A phenylalanine on a loop of the target, KWG Leptospira from Moraxella, offered its ring to the strands of an 84-residue minibinder. All structures and outcomes were computed rather than measured, each effect on binding being a model's judgement of the interface.

Target sequence: MKIRISLNGEWRQLKKDGKYGVINKTGKVLIPFEYDSYLFPIAKGIFMIEVNGKYGAISDDGRVLIPIQYDFISEFYHDVAKVELNGETFYIDKQGNRLP

Starting binder: QEEVRLRSFPVRIKLKSGEEVEAEIVIPEKEIPPNGLLSAYLRLPSGRVLIQRAKVPKSEKDPSAIVAKAVEQIKARYPEVLAQ

The predicted pose of the binder on its target:
């Protein structure tokens, strides 16, 4: 059974030398092969990134939007993501600002 | 380089509301990673996905047991969405 790795076919996720990255349809690298686990799409044009058990988020233009620092980050739902840091759970917006 | 492939399995899930739905658990086809943290997500009928790095023993080879562990951990992480 083969499962599509792109929700709309605009990108593909590949693994190169043990690192995960994303290319577009023409083979252009959108997200460099620097990350340790599958880059979940967590909002339109935004992927979860992970290095050494810490999590952040990157734009499909290659810009890190949320620095790698959390023990967990969820998908964005209604523009809010759940994060975990040092045993605490709280919520952030797409700019990484903590919400009440 | 190689294309990342994922497998999916249908699962029945009870939402926080009490409603039982048919969802899809998606996991990699590869063996459990050396650190024991398996990438997994649960796709609800609404289209919402719930993400987890599921701790699964490297010795576990039964797909049903792997799926069960991933679902259990997703339920624990999203108590506001899923019934325990």
């Amino acid at each position: 059974m083969k499962i599509r790795i792109s929700l709309n076919g605009e990108w593909r996720q590949l693994k190169k030398d043990g690192k995960y990255g994303v290319i577009n349809k023409t083979g252009k690298v959108l997200i460099p092969f620097e990350y340790d686990s599958y880059l979940f799409p967590i909002a339109k044009g935004i992927f979860m990134i992970e290095v050494n058990g810490k999590y952040g988020a990157i734009s499909d233009d290659g810009r890190v939007l949320i620095p790698i620092q959390y023990d967990f980050i969820s998908e964005f739902y209604h523009d809010v993501a759940k994060v975990e840091l040092n045993g605490e759970t709280f919520y952030i917006d797409k700019q990484g600002n903590r919400l009440p | 380089q190689e294309e990342v492939r994922l497998r999916s399995f249908p699962v029945r899930i009870k939402l926080k509301s009490g409603e039982e739905v048919e969802a899809e658990i998606v996991i990699p086809e590869k063996e459990i990673p050396p650190n024991g943290l398996l990438s997994a997500y649960l796709r609800l009928p609404s289209g919402r996905v719930l993400i987890q790095r599921a701790k699964v023993p490297k010795s576990e080879k039964d797909p049903s047991a792997i799926v069960a562990k991933a679902v259990e951990q997703i339920k624990a992480r999203y108590p506001e969405v899923l019934a325990q």

That phenylalanine was target F40, met by binder S39, Y41 and I51. The binder's N-terminus ran along target R12 to K16, while its R48, R77 and E80 paired with target E75, E84 and K82, respectively. Each round mutated the parent sequence, meaning the best design so far.

Round 1 made E2Y+R48V, and the variant was predicted to bind far worse. Binder E2, in the N-terminal loop, had shared a backbone hydrogen bond with target K15. Binder R48, on strand 4, had formed a salt bridge with target E75 and rested against Y77. Valine could not supply that charge, but the variant had no reliable pose, and neither mutation could be singled out.

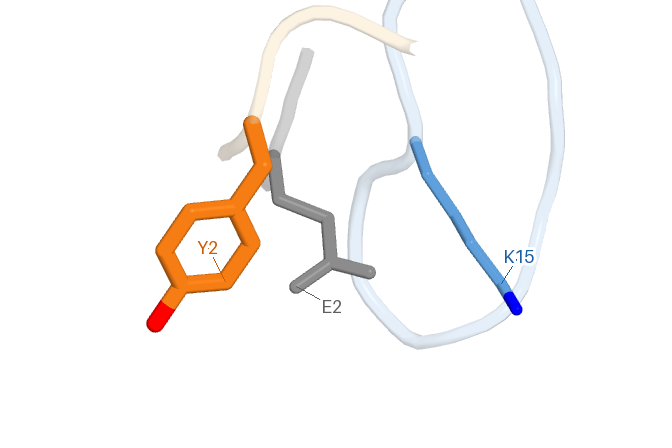
E2Y beside target K15, with the old side chain gray, the new one orange and target residues blue. Throughout, dashed lines are the polar contacts of just the one model drawn; some don't hold up in repeat predictions, and the text doesn't count them.

Round 2 evaluated L6I+R7E+R53A+E80V, and the computed call was strongly unfavorable. On strand 1, binder L6 had touched target Y38, and R7 had grazed target M1 and I3. Binder R53 had hydrogen-bonded to target S37 and leaned on Y55. Alanine there and valine at 80 removed polar groups used at the interface, a plausible cost, though no dependable pose emerged to confirm it.

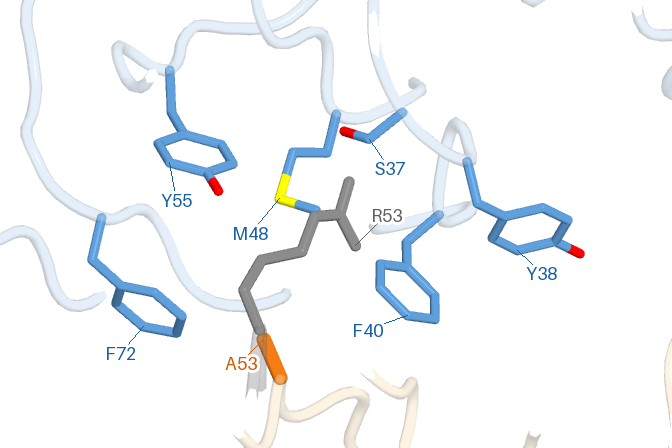
R53A overlaid on the parent pose, among target S37, Y38, F40 and Y55.

Round 3's entry, R77T+E80D, listed the predicted effect as unfavorable. On the binder's helix, T77 kept a backbone hydrogen bond to target K82 but lost arginine's packing on F72 and salt bridge with E84. Binder D80 hardly reached target K82. Both side chains had been shortened, suggesting that this edge required reach as well as charge.

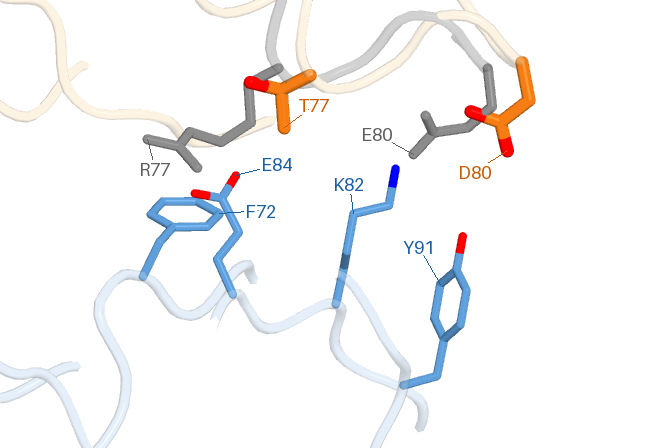
R77T+E80D near target F72, K82 and E84.

Round 4 introduced L6I+I51M, and in the modelled complex the variant bound less favorably than the parent. Binder I6 still touched target Y38. On strand 4, M51 retained target F40, M48 and E75 and added I42 and S74, but binder S39 lost target F40 and binder R53 lost its bond to target S37. The longer methionine may have unsettled its neighbors.

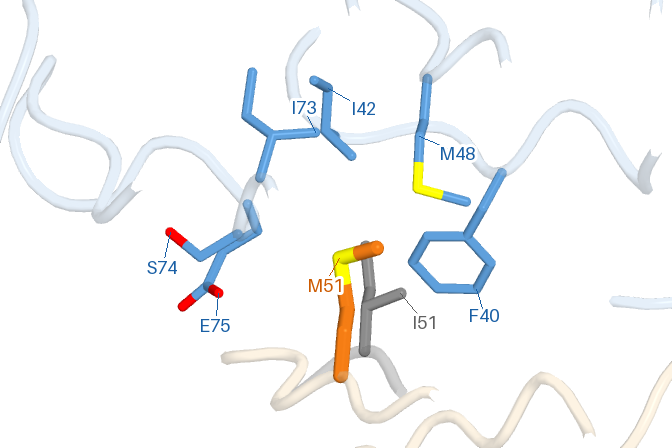
I51M among target F40, I42, M48, S74 and E75.

Round 5 tried E3K+S8F+Q52L+Y78E, with which binding was expected to be far poorer. Binder E3 had formed a salt bridge with target R12, which lysine would tend to repel. Binder Y78 had packed on target S74 and hydrogen-bonded to E75, where glutamate would put two acids together. Binder S8 and Q52 had made little contact. The pose was too uncertain to test either explanation.

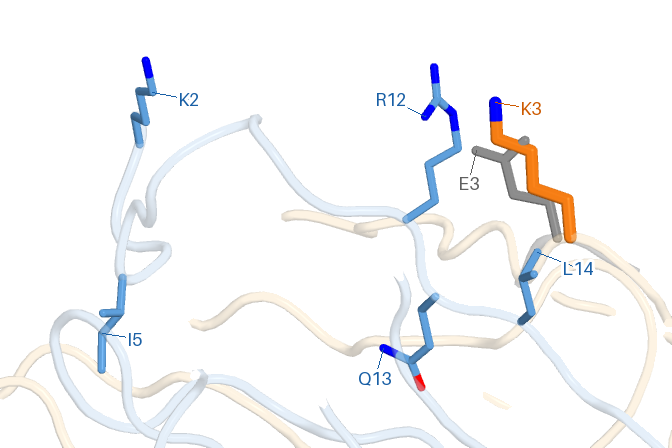
E3K near target I5, R12 and L14.

Round 6 put E2A+R48W in the binder, predicted to make it a far poorer binder than the parent. Tryptophan might have covered target Y77 but could not replace the salt bridge to E75. As in round 1, position 2 also changed and no trustworthy pose resulted, so the cause stayed open.

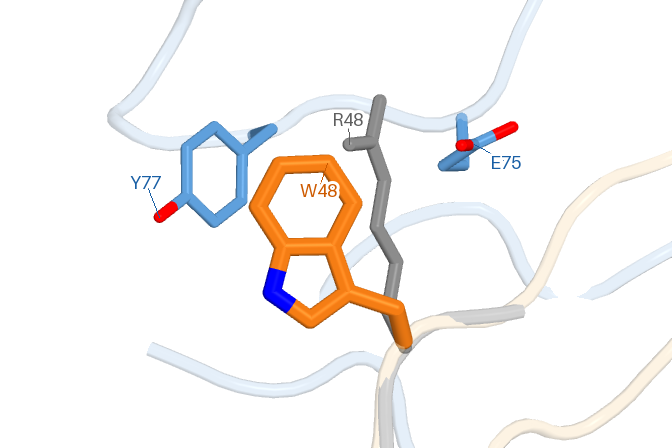
R48W beside target E75 and Y77.

Round 7 made Q1Y, and the variant was predicted to bind about the same. The terminal tyrosine kept glutamine's contacts with target L14 and K16 and added F33, while binder I51 shifted from target E75 to S74. The ring suited this partly hydrophobic patch but brought no evident gain, and the starting design remained the parent.

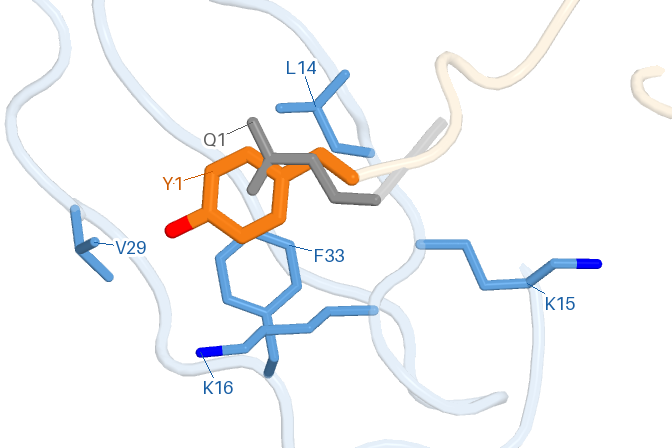
Q1Y near target L14, K16 and F33.

Round 8 evaluated L6G+R48K, and the computed call was strongly unfavorable. Glycine removed the binder side chain that had rested on target Y38 and probably loosened strand 1. Lysine preserved the charge facing target E75, with less reach than arginine. With no credible pose, the two effects could not be separated.

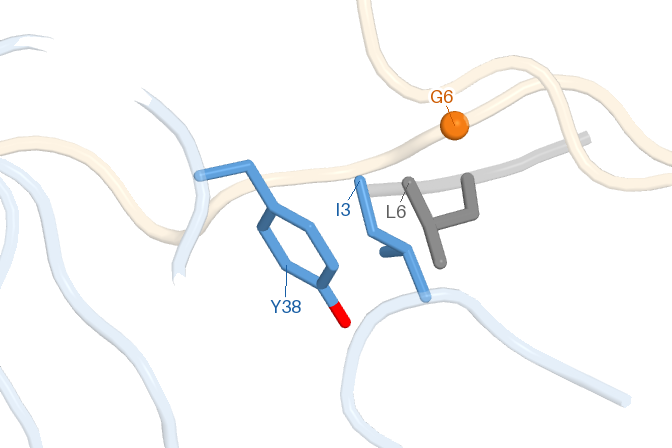
L6G near target I3 and Y38.

Round 9's entry, V49R, listed the predicted effect as favorable. Valine on binder strand 4 had simply rested against target E75. Arginine hydrogen-bonded to the backbone of target P41, and the model added a backbone hydrogen bond with E75. A long donor side chain apparently suited the exposed carbonyl of that target loop. This variant became the parent sequence.

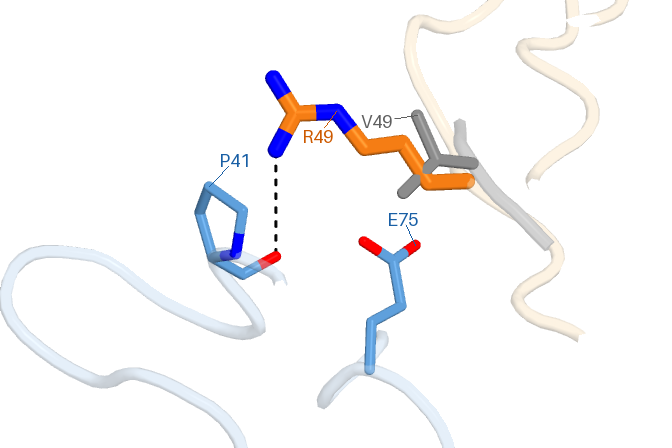
V49R with target P41 and E75.

Round 10 introduced R5E+A83G, and in the modelled complex the variant bound more favorably than the parent. Binder R5 had only brushed target I3, whereas E5 packed against it. Binder E3 gained target I5, and binder V4 gained packing and a backbone hydrogen bond with target S6. An acid may have suited the nearby target K2 and R4 better than arginine did. Binder position 83 had no steady contact before or after, but its contribution was not isolated. Both mutations were carried forward.

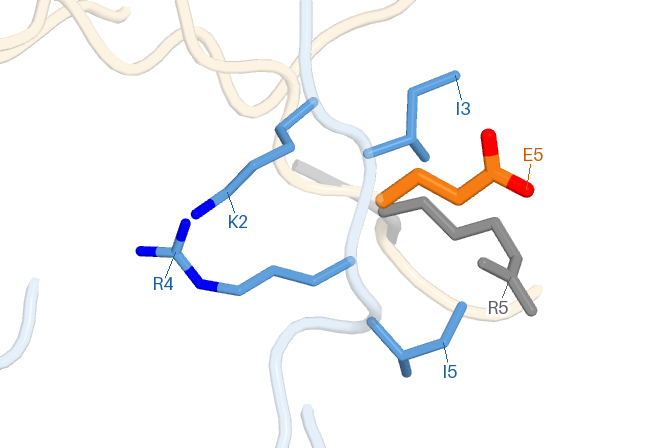
R5E alongside target K2, I3, R4 and I5.

Round 11 tried E5M+Q52S, with which binding was expected to be far poorer. Binder M5 lay against target K2 and R4 instead of I3, binder L6 paired its backbone with target I3, and the newly gained contacts with target I5 and S6 vanished. This suggested that the strand had slipped register. Binder position 52 remained marginal, skimming target F72.

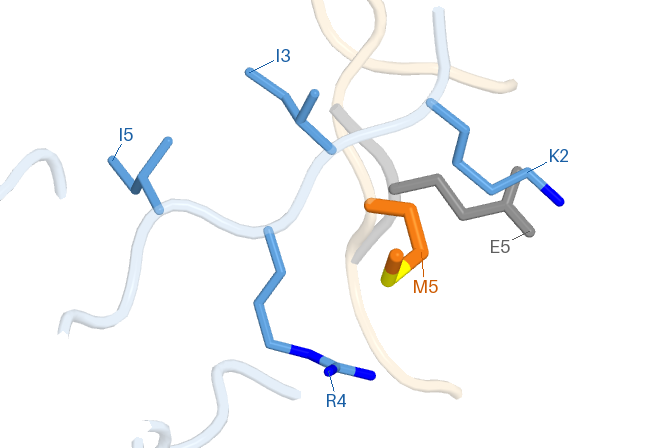
E5M alongside target K2, I3, R4 and I5.

Round 12 put E2D+E5M in the binder, predicted to make it a poorer binder than the parent. Binder D2 kept the backbone bond with target K15, and M5 touched target I3 and I5. However, binder V4 again lost target S6, and binder L6 lost target R4. That both methionine variants lost S6 hinted that glutamate helped align the strand.

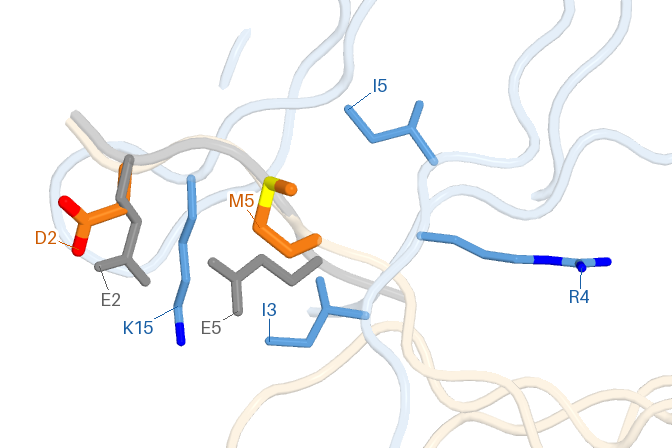
E2D+E5M with target I3, R4, I5 and K15.

Round 13 made E2L+Y41R, and the variant was predicted to bind far worse, with no reliable pose. Leucine removed an acid near target K15, while arginine on binder strand 3 replaced the ring that had met target F40. Both made the binder more positive, perhaps a poor match for the basic residues on this side of the target.

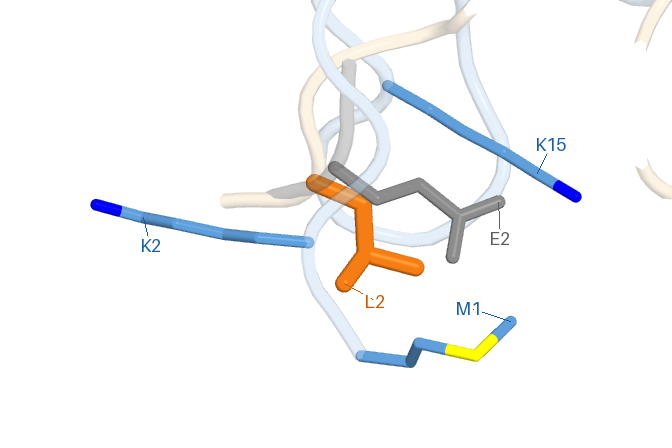
E2L near target M1, K2 and K15.

Round 14 evaluated Q1Y+P28A+Y41E+P63E, and the computed call was favorable. Binder Y1 added target I23 and F33 to L14 and K16. Binder A28 still touched target Y38, binder E41 still packed on target F40, and binder E63, on the helix, just grazed target M1. Binder S39 gained target Y38 and binder R48 regained its salt bridge with target E75, although binder V4 lost a backbone bond with target Q13. Q1Y alone had been neutral on an earlier parent, so no single mutation could take the credit. All four entered the parent sequence.

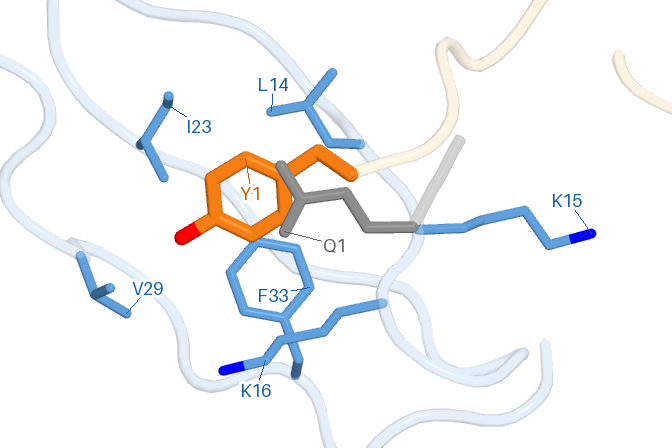
Q1Y among target L14, K16, I23 and F33.

Round 15's entry, S39F, listed the predicted effect as strongly unfavorable. Serine on binder strand 3 had fitted against target Y38 and F40. Phenylalanine kept F40 but traded Y38 for S37 and Y55, and the binder's N-terminal strand shifted, losing target I5 and S6. The ring was probably too bulky to let both parts of the interface seat together.

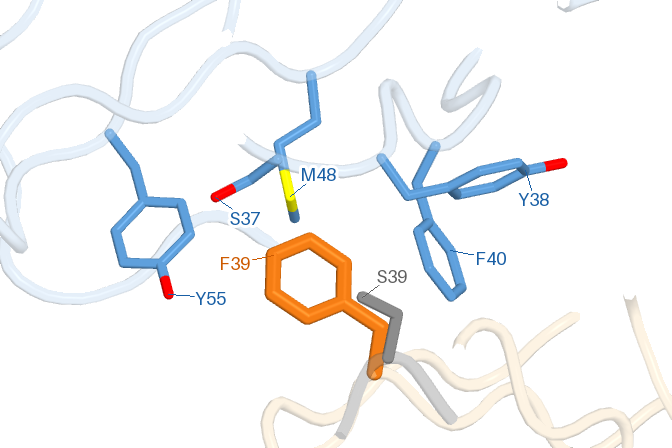
S39F among target S37, Y38, F40 and Y55.

Round 16 introduced V4A+R7D, and in the modelled complex the variant bound far less favorably than the parent. Binder V4 had nestled among target S6, Q13, L14, K15, Y20 and Y38, whereas alanine made only glancing contacts. Binder D7 lost arginine's hold on target M1, and the salt bridge from binder E3 to target R12 disappeared. An underfilled pocket was a likely cause, though R7D may have contributed.

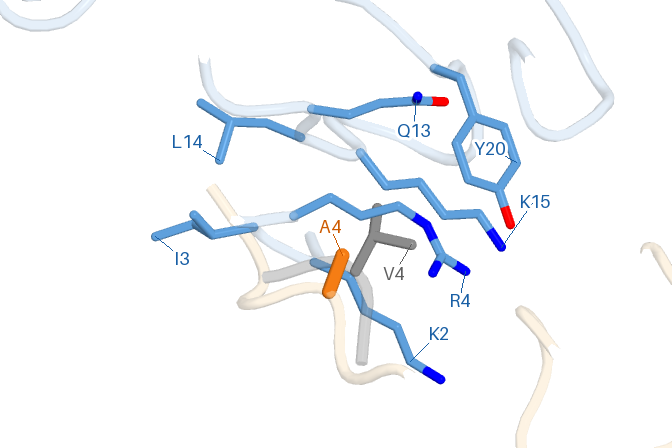
V4A near target Q13, L14, K15 and Y20.

The overall best was the round 14 design, Q1Y+R5E+P28A+Y41E+V49R+P63E+A83G. It had a confidently modelled interface and was predicted to bind far better than the start.

Final binder: YEEVELRSFPVRIKLKSGEEVEAEIVIAEKEIPPNGLLSAELRLPSGRRLIQRAKVPKSEKDESAIVAKAVEQIKARYPEVLGQ

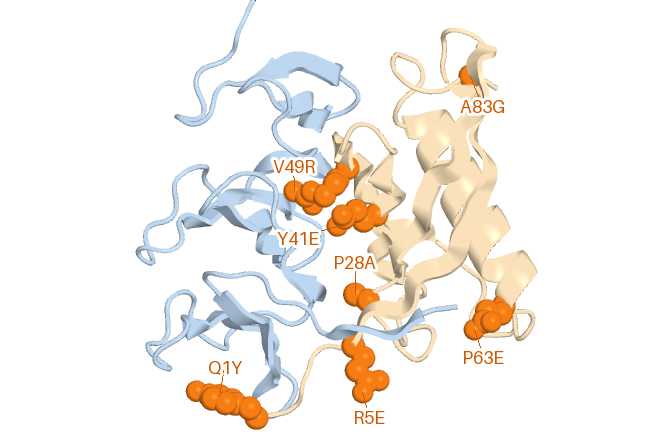
The final complex, with the target pale blue, the binder pale orange and mutated side chains as orange spheres.

The predictions favored a binder strand paired backbone to backbone with target K2, R4 and S6. Along it, they preferred valine at binder position 4 to fill the pocket by target Y20 and Y38, leucine at 6, and acids at 2, 3 and 5 near the target's basic residues. Around target F40, they favored a small residue at binder 39, isoleucine at 51, and arginines at 49 and 53 to reach the target backbone, while position 41 did not need a ring. Long charged side chains suited the remaining edge, with binder R48, R77 and E80 facing target E75, E84 and K82, supported by binder Y78.

The models disfavored bulk at binder 39 and, on the weaker evidence of combined mutations, methionine at 5 or 51, smaller residues at 4 or 6, and removing or shortening the salt-bridging side chains. Extra contacts at one position were not enough when the N-terminal strand lost its alignment.